# Minibinder design against a Streptomyces DUF2690 domain-containing protein

Target sequence: MKRSLRRAAGGATASLSLALVLAGVNASPAAATASCYGASCNGLNPAKTTCANDARTVKKGPFIDMELRYSPSCRSAWARIGGHAPRGIKLTIRNTKGNVYSGNIAASGGGYFSVMVNDKDIKAWACGSWYANGSDQHECTDSY

Starting binder: SLADDFSEDVDVDGMTEEEIDAELQAMFAFFNRFEAGLSPSDVDALFKASTPAAREYRALFRIYQTFMEKVDRKRAA

A model of the two together, with the target as the first chain:
Amino acid sequence: MKRSLRRAAGGATASLSLALVLAGVNASPAAATASCYGASCNGLNPAKTTCANDARTVKKGPFIDMELRYSPSCRSAWARIGGHAPRGIKLTIRNTKGNVYSGNIAASGGGYFSVMVNDKDIKAWACGSWYANGSDQHECTDSY
Amino acid sequence: SLADDFSEDVDVDGMTEEEIDAELQAMFAFFNRFEAGLSPSDVDALFKASTPAAREYRALFRIYQTFMEKVDRKRAA
């Protein structure tokens, strides 16, 4: 029990020492162990994995701010759009290995996101499609 | 045609949320099959070209849009 919480707990100032726990780790357990990696992420819901924990937006589309999300720990990518999404938006996530998924998962804070594709050593991009002003509309991010 | 598996005349008011989700997943599966193996430029062409495949894709997209419009009205009621 090296620097075990036991020692701190024994002192009853466990919260102190637990807070310290703190310290000891530069990476959370989630960051140290990805739920999936590269190809094993294909088709998985990022909110049900650790991949959402370190995700960042790496590309944006030019008209409705479609986002390409990327998880460095999972080497995976997915589409996201905020609560400003056009009515009837259809999200699609694709990569250069031929994986493609259409579909919207409602985000708890508003908007939608897609399932993931593999983005390990390959490229992925996100697209949104909708209908407005009498015509079909389509926007994609650049690839990452 | 893949669009013939779906109709704009679906009675959404009589559907449960589970039935609505199943219909959406079926439409998404068809979109994925249209798009499988296409280059990015080939996908972009589905929205512009006069080919039979591109017209079928847009017809399915219109069915999807009509379905979602009805779903949105039902959920707002």

All structures and effects on binding are computed predictions, untested by experiment.

## Step 1

Q: Is predicted binding diminished in the Met68→Ile variant?

A: No, it is enhanced, and this becomes the best design so far. In helix 3, Met68 has no steady contact, while Ile grazes target Gly88. The binder shifts, and its Glu35 trades a salt bridge with target Arg94 for a hydrogen bond to Ser102. The gain may come from this reseating.

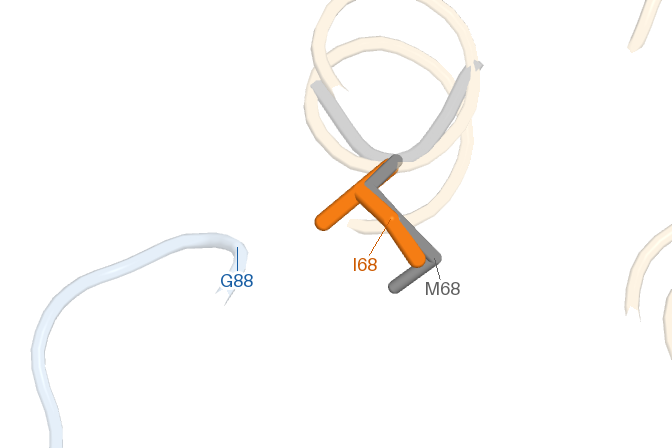
Met68→Ile near target Gly88, with the old side chain gray, the new one orange and target residues blue. Dashes in these pictures mark polar contacts in a single prediction; the description keeps to bonds found in a majority of the models.

## Step 2

Q: Does Phe47→Asn with Tyr64→Phe weaken or strengthen predicted binding?

A: It weakens it sharply, leaving no reliable pose. Phe47 in helix 2 packs against target Ser129, Asp136 and His138, while Tyr64 in helix 3 lies on Lys90 and hydrogen-bonds to the Ile89 backbone. Losing either the first ring or the second's hydroxyl could be responsible.

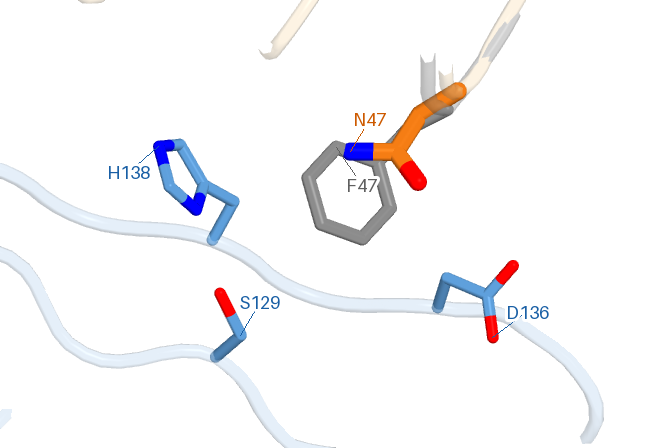
Phe47→Asn beside target Ser129, Asp136 and His138.

## Step 3

Q: Can I order Phe28→Leu with Asn32→Met without losing predicted binding?

A: No, it drops steeply, and placement becomes uncertain. In helix 1, Phe28 covers target Lys90, Ser102 and Gly103, and Asn32 hydrogen-bonds to the Ser102 backbone. Leu offers less flat surface, and Met lacks the polar amide, so either may hurt.

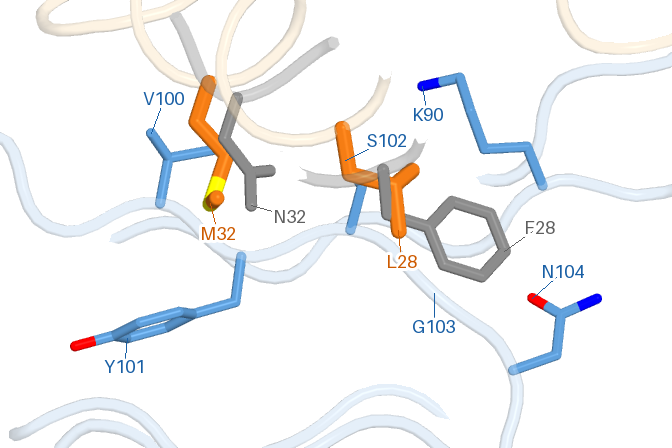
Phe28→Leu and Asn32→Met with target Lys90 and Val100 through Asn104.

## Step 4

Q: If I introduce Arg62→Tyr, what happens to predicted binding?

A: It falls greatly, with no dependable pose. Arg62 in helix 3 only brushes target Asp136 here, though they form a salt bridge in the starting design. Its positive charge may still matter, or the rigid ring may fit poorly.

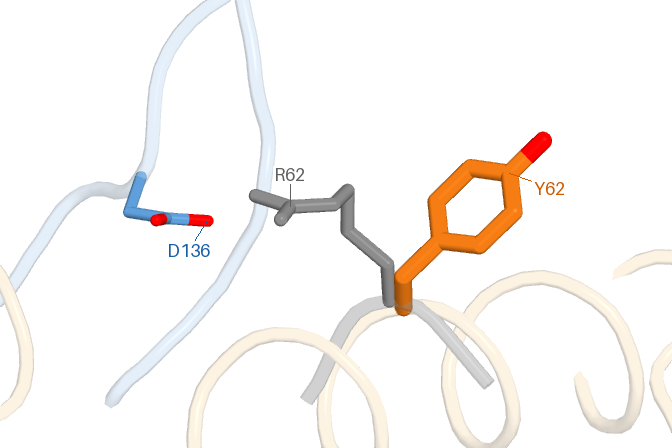
Arg62→Tyr near target Asp136.

## Step 5

Q: Is predicted binding diminished in the Phe28→Trp variant?

A: No, it is about level, so Phe stays. Trp keeps the packing on target Lys90, Ser102 and Gly103 and reaches Asn104. Binder Glu35 regains its salt bridge to target Arg94, but Glu35 and Tyr64 each lose a hydrogen bond, perhaps canceling the benefit.

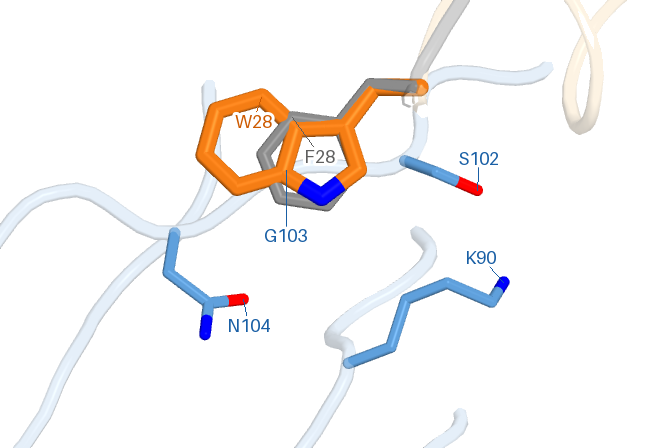
Phe28→Trp against target Lys90, Ser102, Gly103 and Asn104.

## Step 6

Q: Does Phe28→Leu with Gln65→Asp weaken or strengthen predicted binding?

A: It weakens it severely, and no convincing pose emerges. Gln65 in helix 3 hydrogen-bonds to the target's Gly88 backbone and rests on Tyr131. Asp is shorter and cannot donate that bond. Leu28 also appears in step 3, making it suspect, though it is never tested alone.

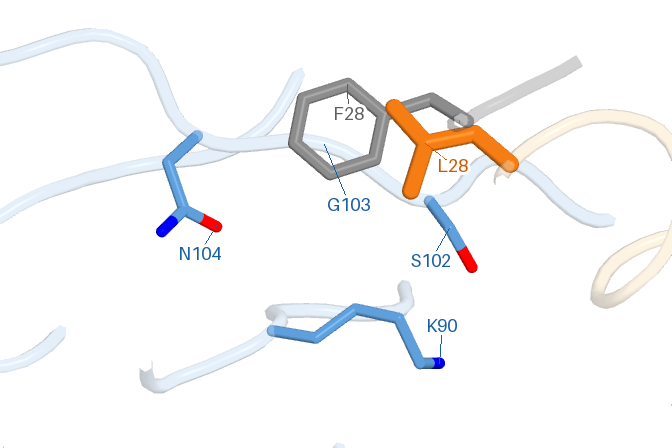
Phe28→Leu beside target Lys90, Ser102, Gly103 and Asn104.

## Step 7

Q: Can I order Ala22→Trp with Glu23→Met without losing predicted binding?

A: No, it drops. Neither helix 1 position holds a steady target contact, before or after. Elsewhere, binder Phe28 loses its packing on target Lys90, and hydrogen bonds to target Arg94 and His138 disappear. The contacts do not reveal how the mutations cause this.

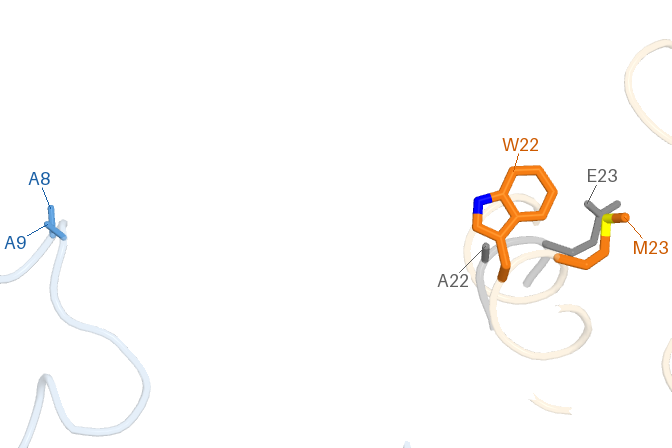
Ala22→Trp and Glu23→Met with target Ala8 and Ala9.

## Step 8

Q: If I introduce Val43→Ile, Phe61→Tyr and Gln65→Leu, what happens to predicted binding?

A: It decreases. Ile43 in helix 2 packs on target Arg94, which Val only skims. Tyr61 in helix 3 keeps Phe's packing and hydrogen-bonds to the target's Gly88 backbone, while Leu65 gives up Gln's bond there. Binder Asp72 also loses its salt bridge to target Arg87. These losses may outweigh the gains.

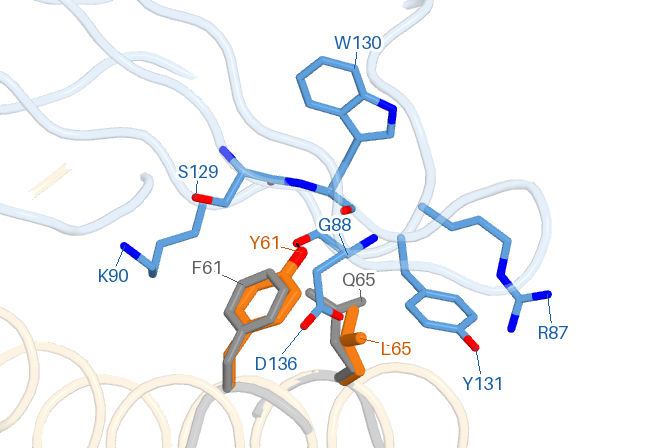
Phe61→Tyr and Gln65→Leu among target Arg87, Gly88, Lys90, Ser129, Trp130, Tyr131 and Asp136.

## Step 9

Q: Is predicted binding diminished in the Glu23→Gln, Phe61→Asp variant?

A: Yes, drastically, and the pose is unresolved. Glu23 has no steady contact, whereas Phe61 nestles among target Lys90, Ser129, Trp130 and Asp136. Asp61 is the likelier cause, since it removes the ring and brings negative charge toward another acid.

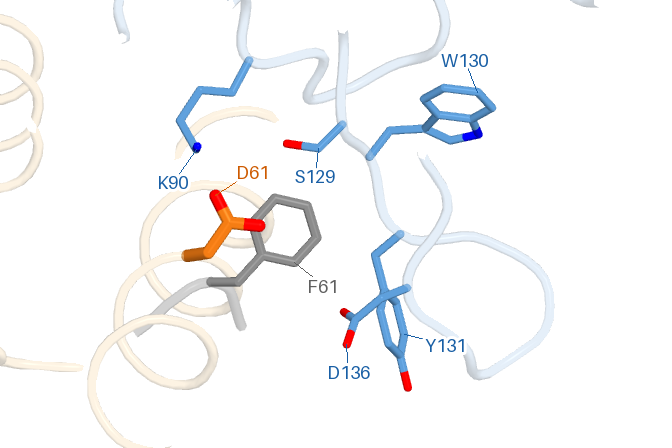
Phe61→Asp among target Lys90, Ser129, Trp130, Tyr131 and Asp136.

## Step 10

Q: Does Ser7→Glu with Asn32→Tyr and Ile68→Thr weaken or strengthen predicted binding?

A: It weakens it greatly, with no trustworthy placement. Ser7, in a loop, has no steady contact, and Ile68 just reaches target Gly88. Tyr32 may be too bulky for Asn's place against the target's Ser102 backbone, but Thr68 also replaces the residue gained in step 1.

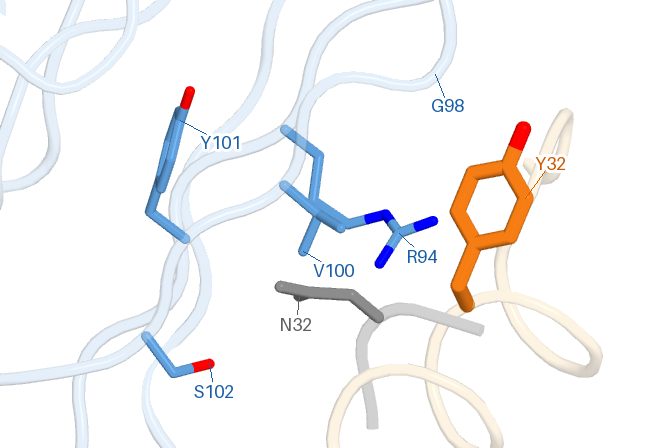
Asn32→Tyr near target Arg94, Gly98, Val100, Tyr101 and Ser102.

## Step 11

Q: Can I order Asn32→Asp with Ala54→Glu without losing predicted binding?

A: Yes, it should improve, and both mutations carry forward. Asp32 keeps Asn's contacts, adding packing on target Val100 and a hydrogen bond to the Ser102 side chain. The pose shifts, and binder Glu35 swaps its bond to target Ser102 for a salt bridge with Arg94. A small acid plausibly suits this spot, though position 54 in helix 3, with no steady contact before or after, could contribute.

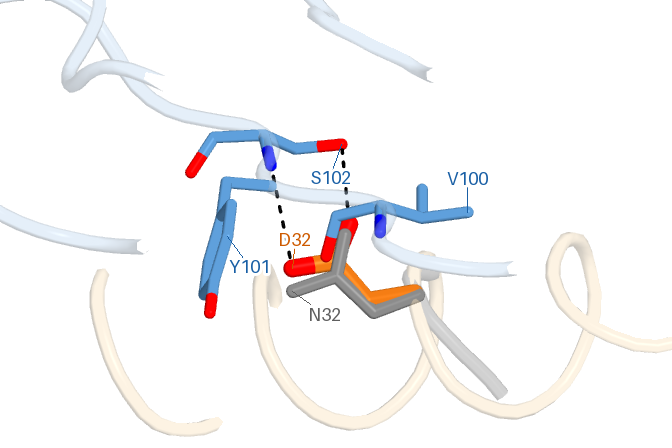
Asn32→Asp against target Val100, Tyr101 and Ser102.

## Step 12

Q: If I introduce Glu23→Asp and Phe61→Leu, what happens to predicted binding?

A: It decreases. Position 23 exchanges a salt bridge to target Arg3, present in the best design so far, for packing on Leu5. Leu61 keeps target Lys90 but loses Ser129, Trp130 and Asp136, suggesting it underfills the site. The binder shifts, gaining a Tyr64 hydrogen bond to target Asn104 but losing Asp72's salt bridge to target Arg87.

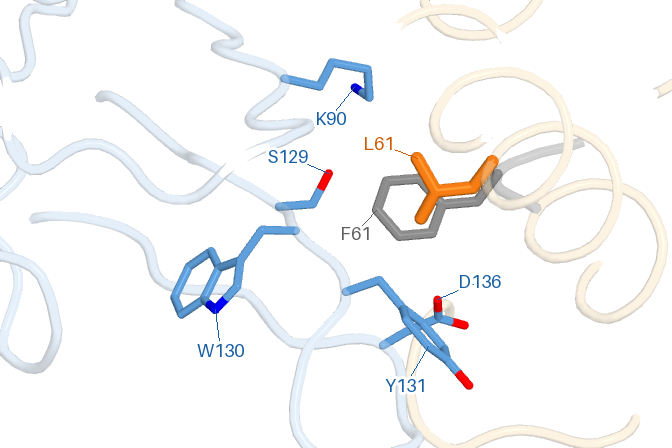
Phe61→Leu among target Lys90, Ser129, Trp130, Tyr131 and Asp136.

## Step 13

Q: Is predicted binding diminished in the Arg58→His variant?

A: No, it is about the same, so Arg remains. Both residues pack from helix 3 against target Asp136. His adds a hydrogen bond as the pose shifts, but its weaker positive character may offset that.

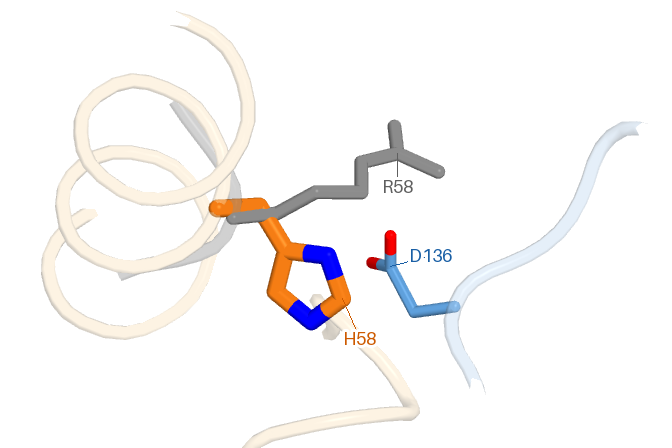
Arg58→His beside target Asp136.

## Step 14

Q: Does Glu18→Asp with Leu38→Gln and Ser39→Ala weaken or strengthen predicted binding?

A: It weakens it heavily, leaving the pose in doubt. Glu18 in helix 1 has no steady contact. In the following loop, Leu38's backbone hydrogen-bonds to target Arg94, which Ser39 grazes. Gln has the same backbone, so the cause may be a disturbed loop shape.

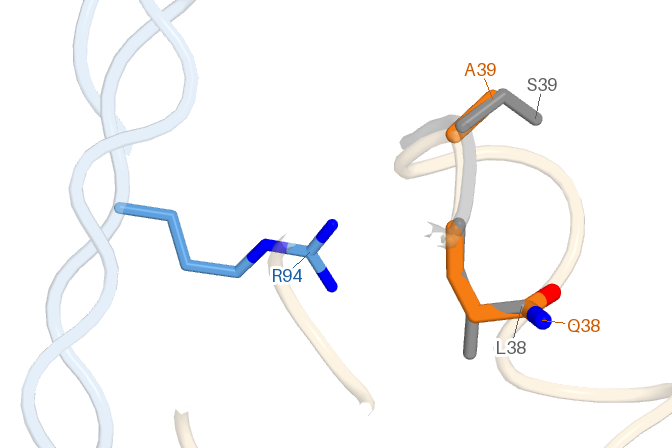
Leu38→Gln and Ser39→Ala near target Arg94.

## Step 15

Q: Can I order Ala36→Arg with Asp72→Glu without losing predicted binding?

A: Yes, it should hold steady, though the pair is not kept. Loop position 36 only skims target Gly98 and Val100 as Ala or Arg. In helix 3, Glu72 preserves Asp's charge and its salt bridge to target Arg87.

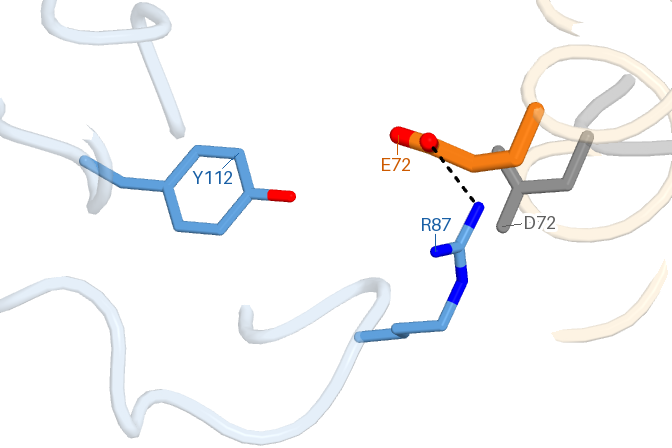
Asp72→Glu with target Arg87 and Tyr112.

## Step 16

Q: If I introduce Ala36→Arg, Asp42→Glu and Ala49→Gly, what happens to predicted binding?

A: It increases, and all three carry forward. Position 36 still only skims the target, while positions 42 (helix 2) and 49 (a loop) have no steady contact before or after. The binder shifts, letting its Tyr64 pack on target Gly88 and hydrogen-bond to that backbone and Asn104. Some contacts with target Asp136 and His138 are lost. The reseating may explain the gain, but no single mutation can be credited.

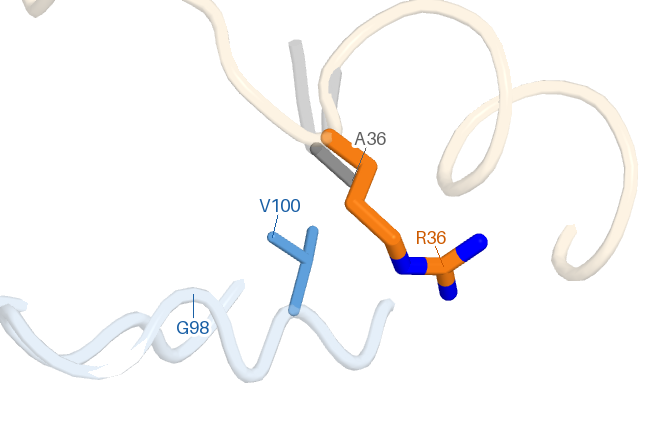
Ala36→Arg near target Gly98 and Val100.

## Step 17

Q: Is predicted binding diminished in the Asp72→Glu variant?

A: Yes, so Asp stays. Asp72 now only brushes target Arg87, whereas Glu packs against it and forms a salt bridge. However, binder Tyr64 loses its new contacts with target Gly88 and Asn104. That may be a poor trade, one absent from step 15, where those contacts have yet to form.

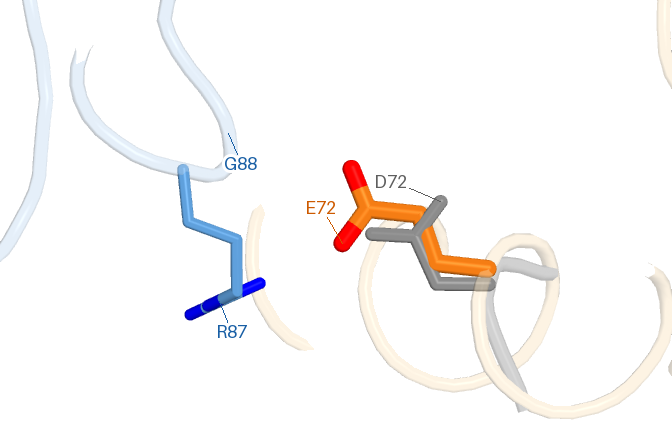
Asp72→Glu near target Arg87 and Gly88.

## The final design

The best design comes from step 16 and carries Asn32→Asp, Ala36→Arg, Asp42→Glu, Ala49→Gly, Ala54→Glu and Met68→Ile. Its interface is confidently modeled, and its predicted binding is far better than the starting binder's.

Final binder: SLADDFSEDVDVDGMTEEEIDAELQAMFAFFDRFERGLSPSEVDALFKGSTPAEREYRALFRIYQTFIEKVDRKRAA

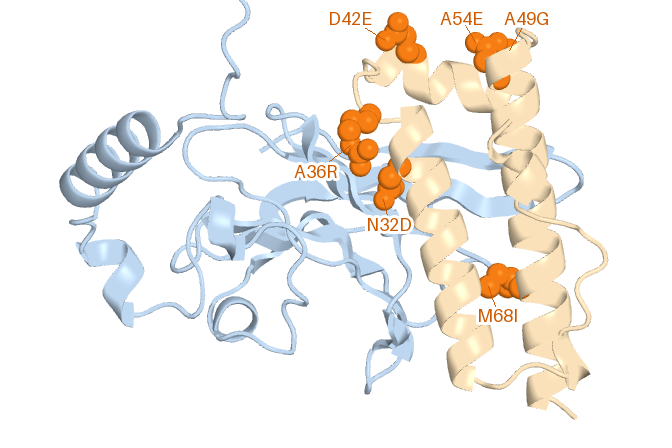
The final complex, with the target pale blue, the binder pale orange and side chains that differ from the start as orange spheres.

## What this target wants

The predictions favor aromatic rings on the target's strands. Binder Phe28, Phe31, Phe61 and Tyr64 surround target Lys90, while binder Phe47 covers target Ser129 and His138. Position 28 also tolerates Trp.

They also favor well-placed polar groups. Small, acidic Asp32 bonds to target Ser102, Glu35 pairs with target Lys90 and Arg94, and Arg62 pairs with target Asp136. Binder Tyr64 and Gln65 hydrogen-bond to the backbone of the target's Gly88–Ile89 loop, with Ile preferred over Met at nearby binder position 68.

The models argue against Tyr at binder position 62, and against Glu at 72 where it costs Tyr64 its contacts. Less certainly, because these mutations come in groups, they discourage losing the rings at 28, 47 and 61, placing bulky residues at 32, replacing Gln65 or altering the loop at 38 and 39. An added contact does not guarantee better predicted binding, so judge each mutation by the whole interface.